A minibinder against the PexRD54 WY domain-containing effector

A phenylalanine sits on a loop between helices, beside a hydrophobic surface of methionines, leucines and more phenylalanines. This is our site, on the RxLR effector PexRD54 WY domain-containing protein from Phytophthora parasitica, and facing it is an 82-residue minibinder. Every structure here is a computational prediction, and every outcome is calculated at the interface rather than measured.

Here is the target: MIDTFRTNFDDAFLAKMFVNAKEIPAMEQLATKLQADQLQRWLANRDTPDDIFRALKLNAAVDDVLANPLLNTWATYLEDFNAKFPRSKVSMIDTFREFFGDKALVKMLVAAKEVASTKKIAMDLETSLINKWILTKKTPTIVSKSLGTDEGSAKLLKSYTTLYMKTYGG

And here is the starting binder: MLTKIDKKLLKKVEKLARKKWKEFIKENKGKKGYTKEEGKEQLFEILGDALDKHKPDPDKYPNPDEIAKAILKIFQKMAKEL

Here is the predicted structure of the unmutated complex.
């Protein structure tokens, strides 16, 4: 069905076309079908969530990732992949940490919480990151190296230090 | 933003696609087994084939997102013939 476009254009081009097409009433049903077909093809090929993150160019800039219209496409694929391959499960926060690193990621999340359209996802990702730090016993000293000196980072460090001491007594 | 080269490409794509689209409509519209959704699928394939035949020069293809949006506008216009 989309074979001619796929032969000549990469996955990011196609994914963006389908997201845009879903906003056109005449194409909404077709675009939804084509998007599902793209996801199923990735799954059949066993493309990892990391492979698709790169293919959709979501790794291009940390400051753009939460507003990227293809993030939801990737997140849907992440769910499908994790359901089919539970022994290879990957979380969104693990992927973001791998591609951007904790320092750049925290800086972006602090800023994204001030933007209405990204506030909810930024808060959820921040909570996920904090949980990863707690579970891996990252001391407040180690975590502070991943933070800036701005007010938002200082509030995060204070909250984490309280949580760390409550959890481990350290 | 579409460049002058991109606009020229899109005119060629639309011209070729309209020729094939008229043939499809003539042969299929109103016949048993024809649906508007199948027509939309065929229109999308016709546009893809037309774009493939006029492959843009990678060094002069400045923004695939803008080309994609323009193709979807052409689709929307042509789909009214269903």
């Amino acid at each position: 069905m989309i074979d001619t476009f796929r032969t000549n254009f990469d996955d990011a081009f196609l994914a963006k076309m389908f997201v845009n097409a879903k906003e056109i009433p005449a194409m909404e049903q077709l675009a939804t079908k084509l998007q599902a077909d793209q996801l199923q093809r990735w799954l059949a090929n066993r493309d990892t969530p990391d492979d698709i993150f790169r293919a959709l160019k979501l790794n291009a800039a940390v400051d753009d990732v939460l507003a990227n219209p293809l993030l939801n496409t990737w997140a849907t694929y992440l769910e499908d992949f994790n359901a089919k391959f539970p022994r290879s499960k990957v979380s969104m926060i693990d992927t973001f940490r791998e591609f951007f690193g904790d320092k750049a990621l925290v800086k972006m999340l602090v800023a994204a919480k001030e933007v209405a359209s990204t506030k909810k996802i930024a808060m959820d990702l921040e909570t996920s990151l904090i949980n990863k730090w707690i579970l891996t016993k990252k001391t407040p000293t180690i975590v502070s190296k991943s933070l800036g000196t701005d007010e938002g980072s200082a509030k995060l460090l204070k909250s984490y230090t309280t949580l760390y001491m409550k959890t481990y007594g350290g | 933003m579409l460049t002058k080269i991109d606009k020229k490409l899109l005119k060629k794509v639309e011209k070729l696609a309209r020729k094939k689209w008229k043939e499809f409509i003539k042969e299929n519209k109103g016949k048993k087994g024809y649906t508007k959704e199948e027509g939309k699928e065929q229109l999308f394939e016709i546009l893809g084939d037309a774009l493939d035949k006029h492959k843009p020069d990678p060094d002069k293809y400045p923004n695939p997102d803008e080309i994609a949006k323009a193709i979807l506008k052409i689709f929307q216009k042509m789909a009214k013939e269903l």

The binder engages mainly through helices 2 and 3. On helix 2, Phe44 nestles among the target's Ile2, Phe5, Met17, Phe18, Met27 and Leu34, while Leu51 meets that loop phenylalanine, Phe9. On helix 3, Leu72 lies against the target's Met17, Asn20, Ala21, Ile24 and Met27. Each variant is made from, and compared with, the best design so far, which we call the baseline.

We begin with E45A, which scores below the baseline. Glu45, on helix 2, rests against the target's Met1 and hydrogen-bonds to the backbone of Ile2. An alanine side chain cannot make that bond, which may matter, but the variant has no reliable pose to inspect. We keep the starting design.

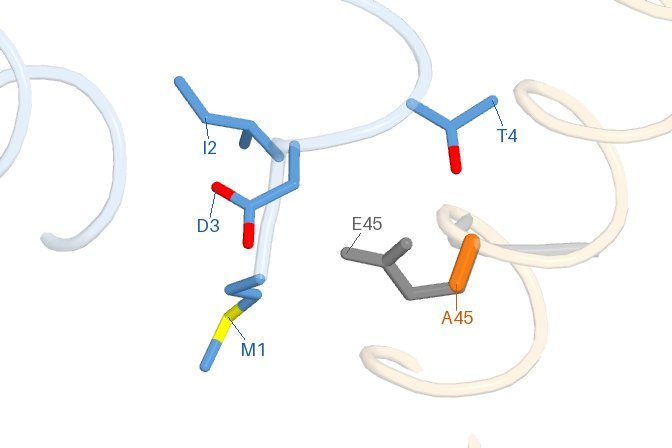
E45A is overlaid on the earlier pose, with the old side chain gray, the new one orange, and target Met1, Ile2, Asp3 and Thr4 blue. Throughout, dashed lines are the polar contacts of just the one model drawn; some don't hold up in repeat predictions, and the text doesn't count them.

E41D+L47K+D52G gives a predicted loss. In the baseline's helix 2, Glu41 touches target Met1 and Leu30, Leu47 grazes Phe5, and Asp52 hydrogen-bonds to Asn8. The swaps shorten a side chain, add charge near an aromatic ring and put glycine in a helix. The resulting pose is uncertain, and we cannot single out a cause.

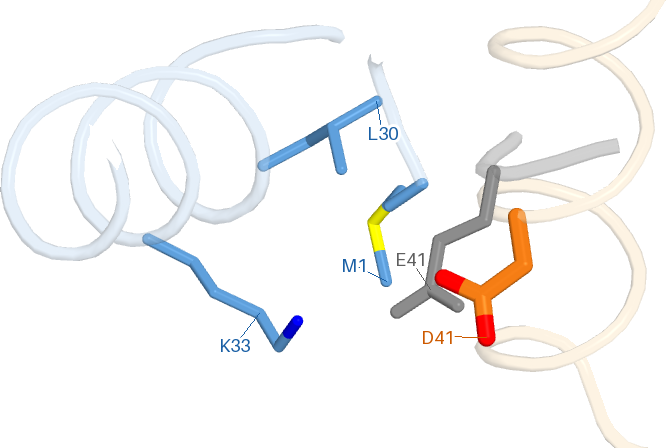
E41D is overlaid on the earlier pose beside target Met1, Leu30 and Lys33.

With E45L+L72M+Q76F, the modelled interface deteriorates. The binder gives up Glu45's hydrogen-bonding group and reshapes Leu72 and Gln76, which both meet target Ile24 from helix 3. The variant cannot be placed with confidence, so its contacts offer no explanation.

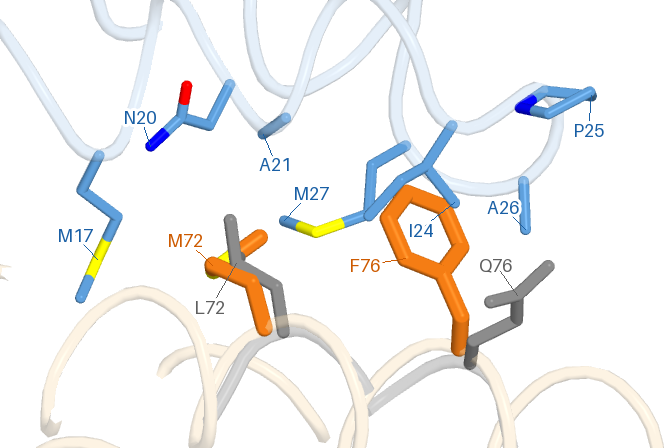
L72M and Q76F are overlaid on the earlier pose near target Met17, Ile24 and Met27.

Now take D52A, which scores above the baseline. On helix 2, the aspartate lies against target Thr4 and Asn8 and hydrogen-bonds to the latter. Alanine instead contacts Asn8 and Phe9, and the binder's neighbouring Leu51 picks up target Phe13. A small, helix-friendly, nonpolar residue seems to suit the edge of this aromatic patch, even at the cost of a hydrogen bond. We carry D52A forward.

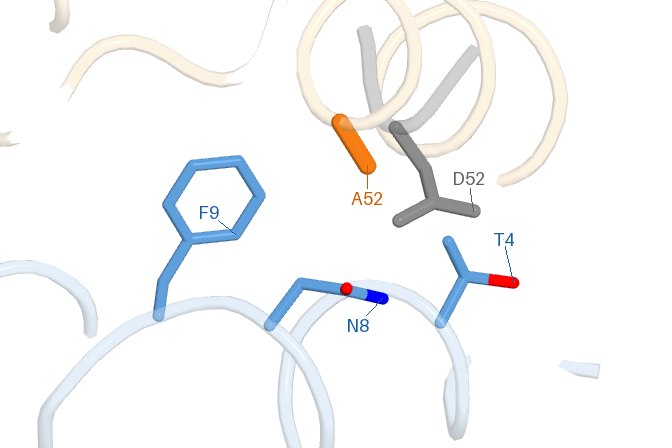
D52A is shown with target Thr4, Asn8 and Phe9.

F44G is predicted to be severely damaging. The baseline's Phe44 reaches across the target's hydrophobic surface, including Phe5, Met17, Phe18, Leu30 and Leu34. Glycine presumably leaves that space empty and may loosen helix 2, although no dependable pose emerges to confirm it.

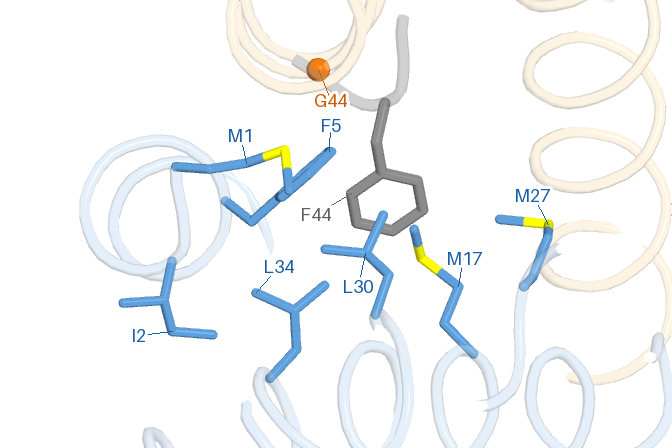
F44G appears among target Phe5, Met17, Met27, Leu30 and Leu34.

K40M+E45V+L51F scores far below the baseline. Before these helix 2 swaps, Lys40 hydrogen-bonds to the backbone of target Ala26, Glu45 bonds to Thr4, and Leu51 fits against Phe9 and Phe13. Lost polar groups or a crowded ring could be responsible, but the swaps come together and the new placement is unreliable.

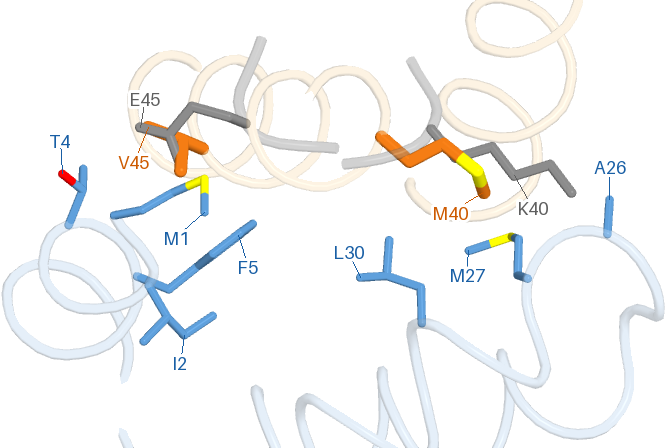
E45V and K40M are shown with target Met1, Thr4, Ala26 and Met27.

With G48M, the modelled interface improves. Gly48, a turn along helix 2 from Phe44, only skims target Thr4, Phe5 and Phe9. Methionine reaches in against Phe5, Phe9 and Met17, and its flexible, nonpolar chain probably fills a vacant space. Elsewhere, the binder's Glu45 trades its bond to target Thr4 for contact with Phe5, Phe75 gains target Leu30, and Phe44 loses target Ile2. This becomes the baseline.

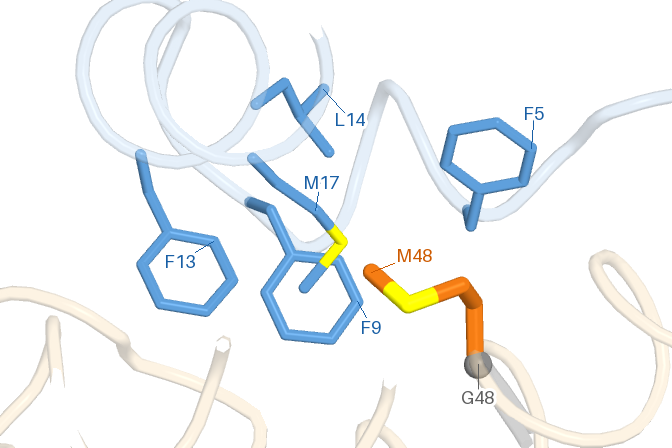
G48M is shown with target Phe5, Phe9, Phe13, Leu14 and Met17.

L72M on its own brings a large predicted loss. Methionine keeps leucine's contacts with target Met17, Ala21, Ile24 and Met27 but lets go of Asn20, and the binder's Glu45 parts from target Phe5. These are modest changes for such a drop, suggesting that leucine's particular shape matters here.

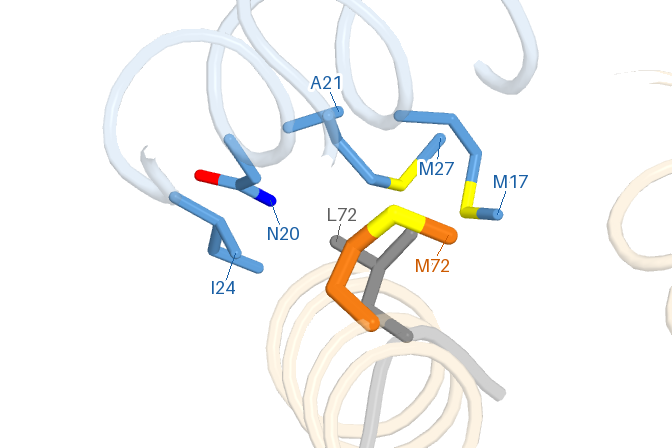
L72M appears beside target Met17, Asn20, Ala21, Ile24 and Met27.

For F75I, the modelled interface deteriorates sharply. Phe75, on helix 3, spans target Met27 and Leu30, whereas isoleucine reaches only Met27. The binder's Glu41 also loses a salt bridge to target Lys33, while its Glu37 and Pro64 separate from target Gln29 and Phe13, respectively. Such scattered losses suggest that isoleucine shifts how the binder sits, so the missing ring need not be the cause.

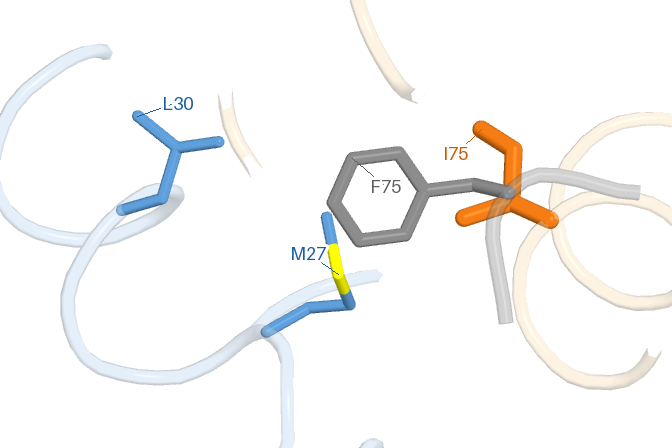
F75I is shown with target Met27 and Leu30.

M48L scores far below the baseline. Leucine still meets target Phe5 and Phe9 but falls short of Met17, and the binder's Phe44 loses target Phe5. A branched chain may fit this space less well than methionine's long, slender one.

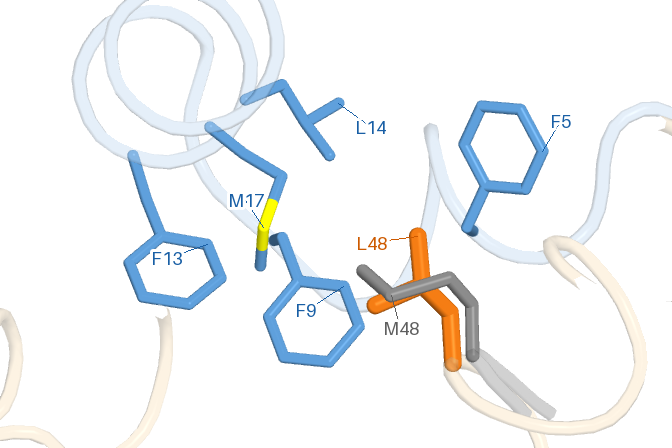
M48L appears with target Phe5, Phe9 and Met17.

At the same position, M48I is predicted to be strongly damaging. Isoleucine retains methionine's partners, target Phe5, Phe9 and Met17, so simply touching them is not enough. Farther away, the binder's Glu37 loses target Gln29 and its Phe75 loses target Leu30. Branching may again force the rest of the interface to adjust. Met48 stays.

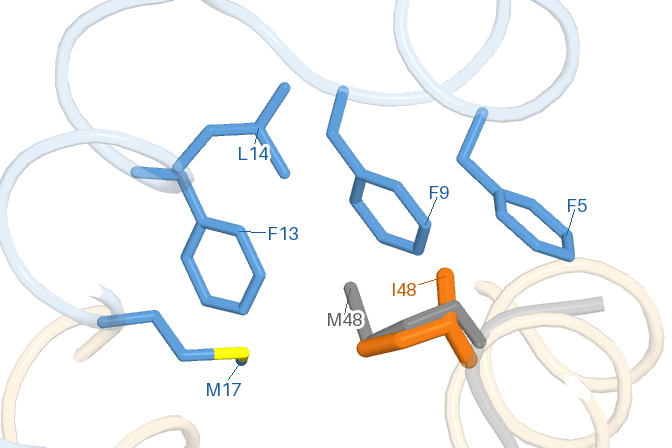
M48I is shown with target Phe5, Phe9 and Met17.

On helix 3, I71M gives a predicted loss. Both side chains lie against target Met17, so the local contacts do not explain it. The binder's Phe75, a turn away, does lose target Leu30, which may reflect a disturbance along the helix.

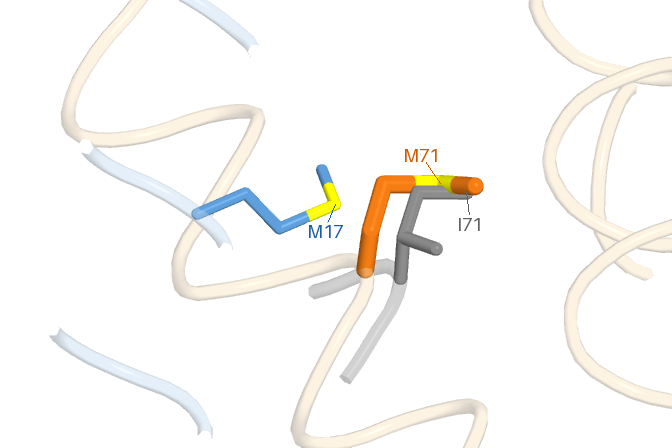
I71M is shown beside target Met17.

Q42Y scores about level with the baseline. Neither glutamine nor tyrosine makes lasting contact with the target from this helix 2 position, so the ring apparently has little to engage. We leave the baseline as it is.

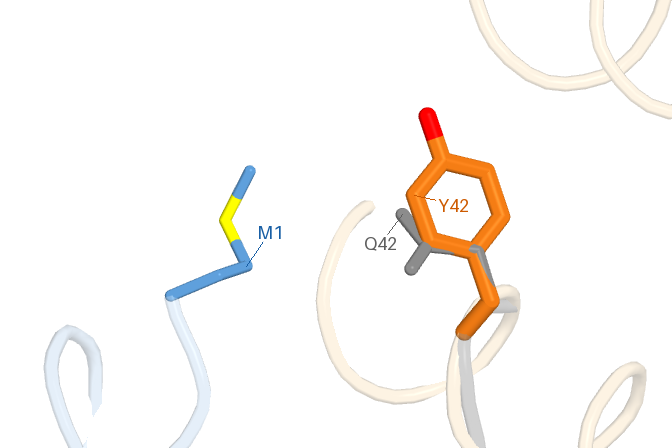
Q42Y is shown with target Met1.

K55E+D59G+F75S is predicted to be tolerated, with little net change. Binder position 55 brushes target Phe9 either way. Removing Asp59 eliminates both a salt bridge to target Lys57 and a like-charge approach to target Asp10. Ser75 only grazes target Met27, where phenylalanine covers Met27 and Leu30.

Elsewhere, the binder's Glu45 gains a salt bridge to target Arg6, but its Glu41 and Asp49 approach the target's similarly charged Asp37 and Asp3. Its Phe44 and Ala52 lose target Phe5 and Asn8, respectively. Opposing effects may cancel, and in this combination the Phe75 ring appears dispensable. None of these swaps is kept.

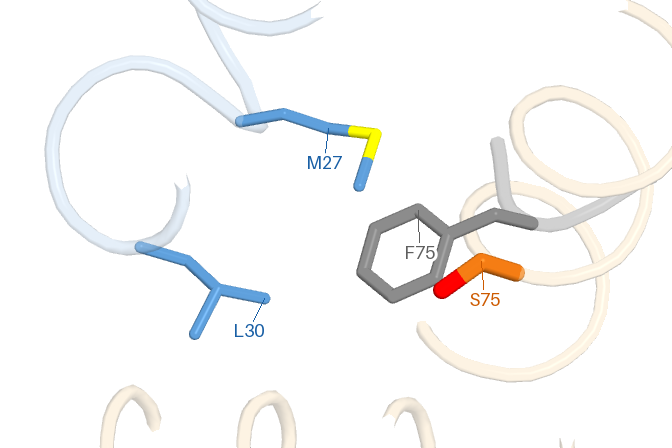
F75S appears beside target Met27 and Leu30.

E45A+H54Y+L72N produces a large predicted loss. Ala45 only skims target Met1, where glutamate contacts Met1 and Phe5, and binder position 54 has no stable target partner before or after. Asn72 keeps target Ala21, Ile24 and Met27 but loses Met17 and Asn20. The binder's Ala68 also leaves target Phe13, though its Asp49 gains a hydrogen bond to Thr4. A polar amide on a largely hydrophobic patch is a plausible cost, but E45A is already unfavorable alone in the starting design.

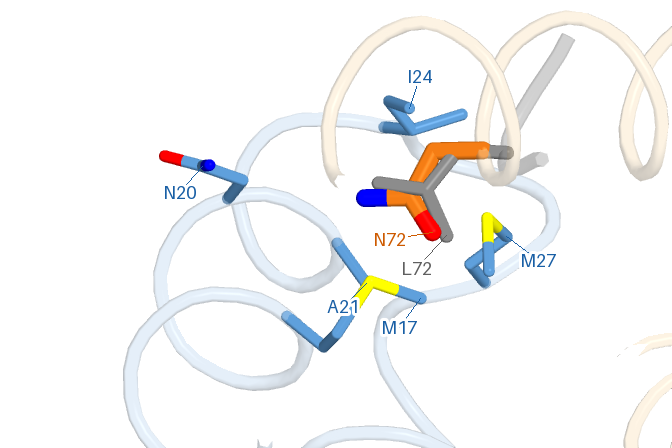
L72N is shown with target Met17, Asn20, Ala21, Ile24 and Met27.

With D59Q, the modelled interface holds roughly steady. Glutamine, on helix 2, makes no persistent target contact, giving up both aspartate's attraction to target Lys57 and its repulsion from Asp10. These may offset each other, and the baseline keeps Asp59.

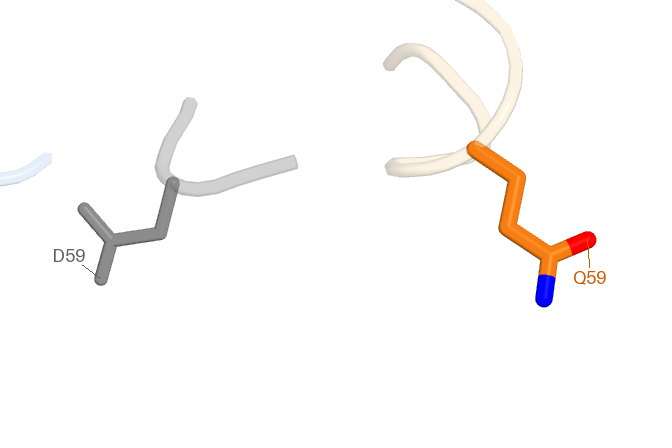
D59Q is shown with the old binder overlaid on the new pose and no target residue near enough to draw.

E41Q scores about the same as the baseline. Glutamine stays against target Leu30 and adds Met1, but forfeits the salt bridge to Lys33, while the binder's Phe44 loses target Met27. The charge at position 41 seems optional, and the swap is not carried forward.

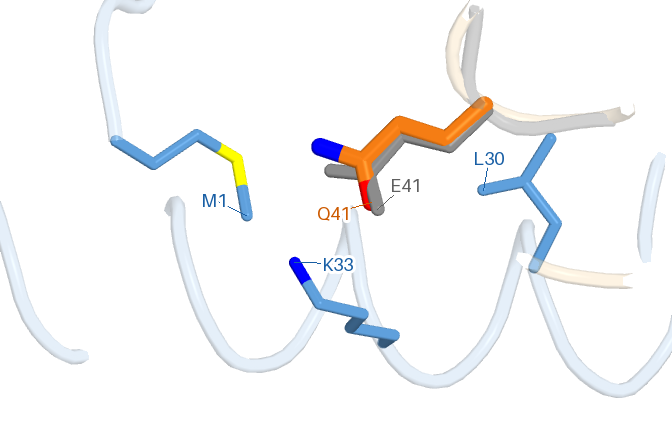
E41Q appears with target Met1, Leu30 and Lys33.

P58I+A68I+Q76L is predicted to be advantageous. On helix 3, the baseline's Ala68 touches only target Phe13, whereas isoleucine also reaches Lys16, Met17 and Asn20. Leu76 keeps glutamine's contact with target Ile24, now pairing nonpolar with nonpolar. On helix 2, Ile58 gives up proline's contacts with target Phe9 and Phe13. The binder's Asp65 stops packing against target Lys16, though the two form a salt bridge. Better filling at position 68 is a plausible explanation, but no variant isolates it. We keep all three swaps.

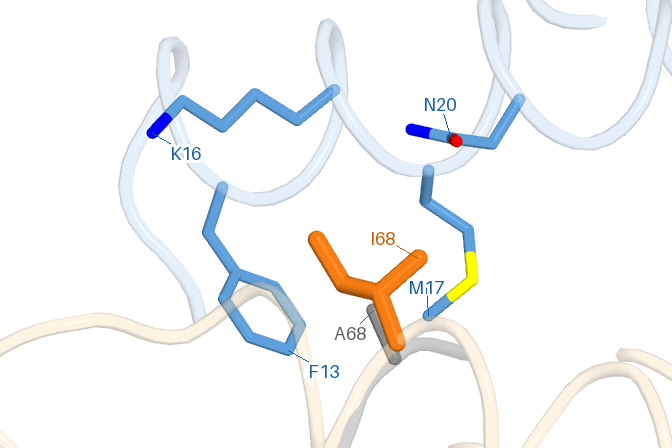
A68I is shown with target Phe13, Lys16, Met17 and Asn20.

That makes G48M+D52A+P58I+A68I+Q76L the best design overall. It scores far above the start, and its interface is predicted with confidence.

Here is its sequence: MLTKIDKKLLKKVEKLARKKWKEFIKENKGKKGYTKEEGKEQLFEILMDALAKHKPDIDKYPNPDEIIKAILKIFLKMAKEL

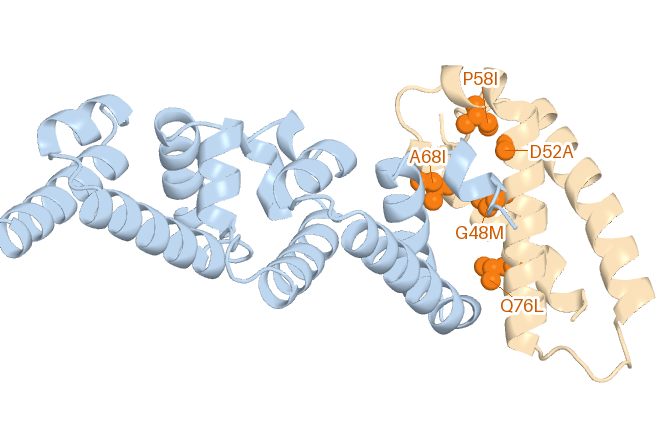
The whole final complex shows the target in pale blue, the binder in pale orange, and side chains that differ from the start as orange spheres.

So what does this target want? The predictions favor a closely fitted hydrophobic face across two helices. On binder helix 2, that means a large aromatic at 44, among target Phe5, Met17, Phe18, Leu30 and Leu34, and a long, unbranched methionine at 48. Leucine at 51 and a small alanine at 52 accommodate target Phe9. On helix 3, they favor isoleucine at 71 and leucine at 72 over target Met17. The binder's Ile68 and Leu76 extend this face, although their support comes only as a set with Ile58.

Around the rim, the binder's Lys40, Asp49 and Lys55 make modelled hydrogen bonds, and its Glu41 and Asp65 make salt bridges. There is some freedom at the edges, since positions 41, 42 and 59 each tolerate a swap.

The predictions argue against glycine at 44, leucine or isoleucine at 48, methionine at 71 or 72, and trimming Glu45 to alanine. At 75 they prefer phenylalanine to isoleucine, though serine passes in one combination. In the middle of this site, shape appears to matter alongside hydrophobicity, and even a conservative swap can bring a large predicted loss.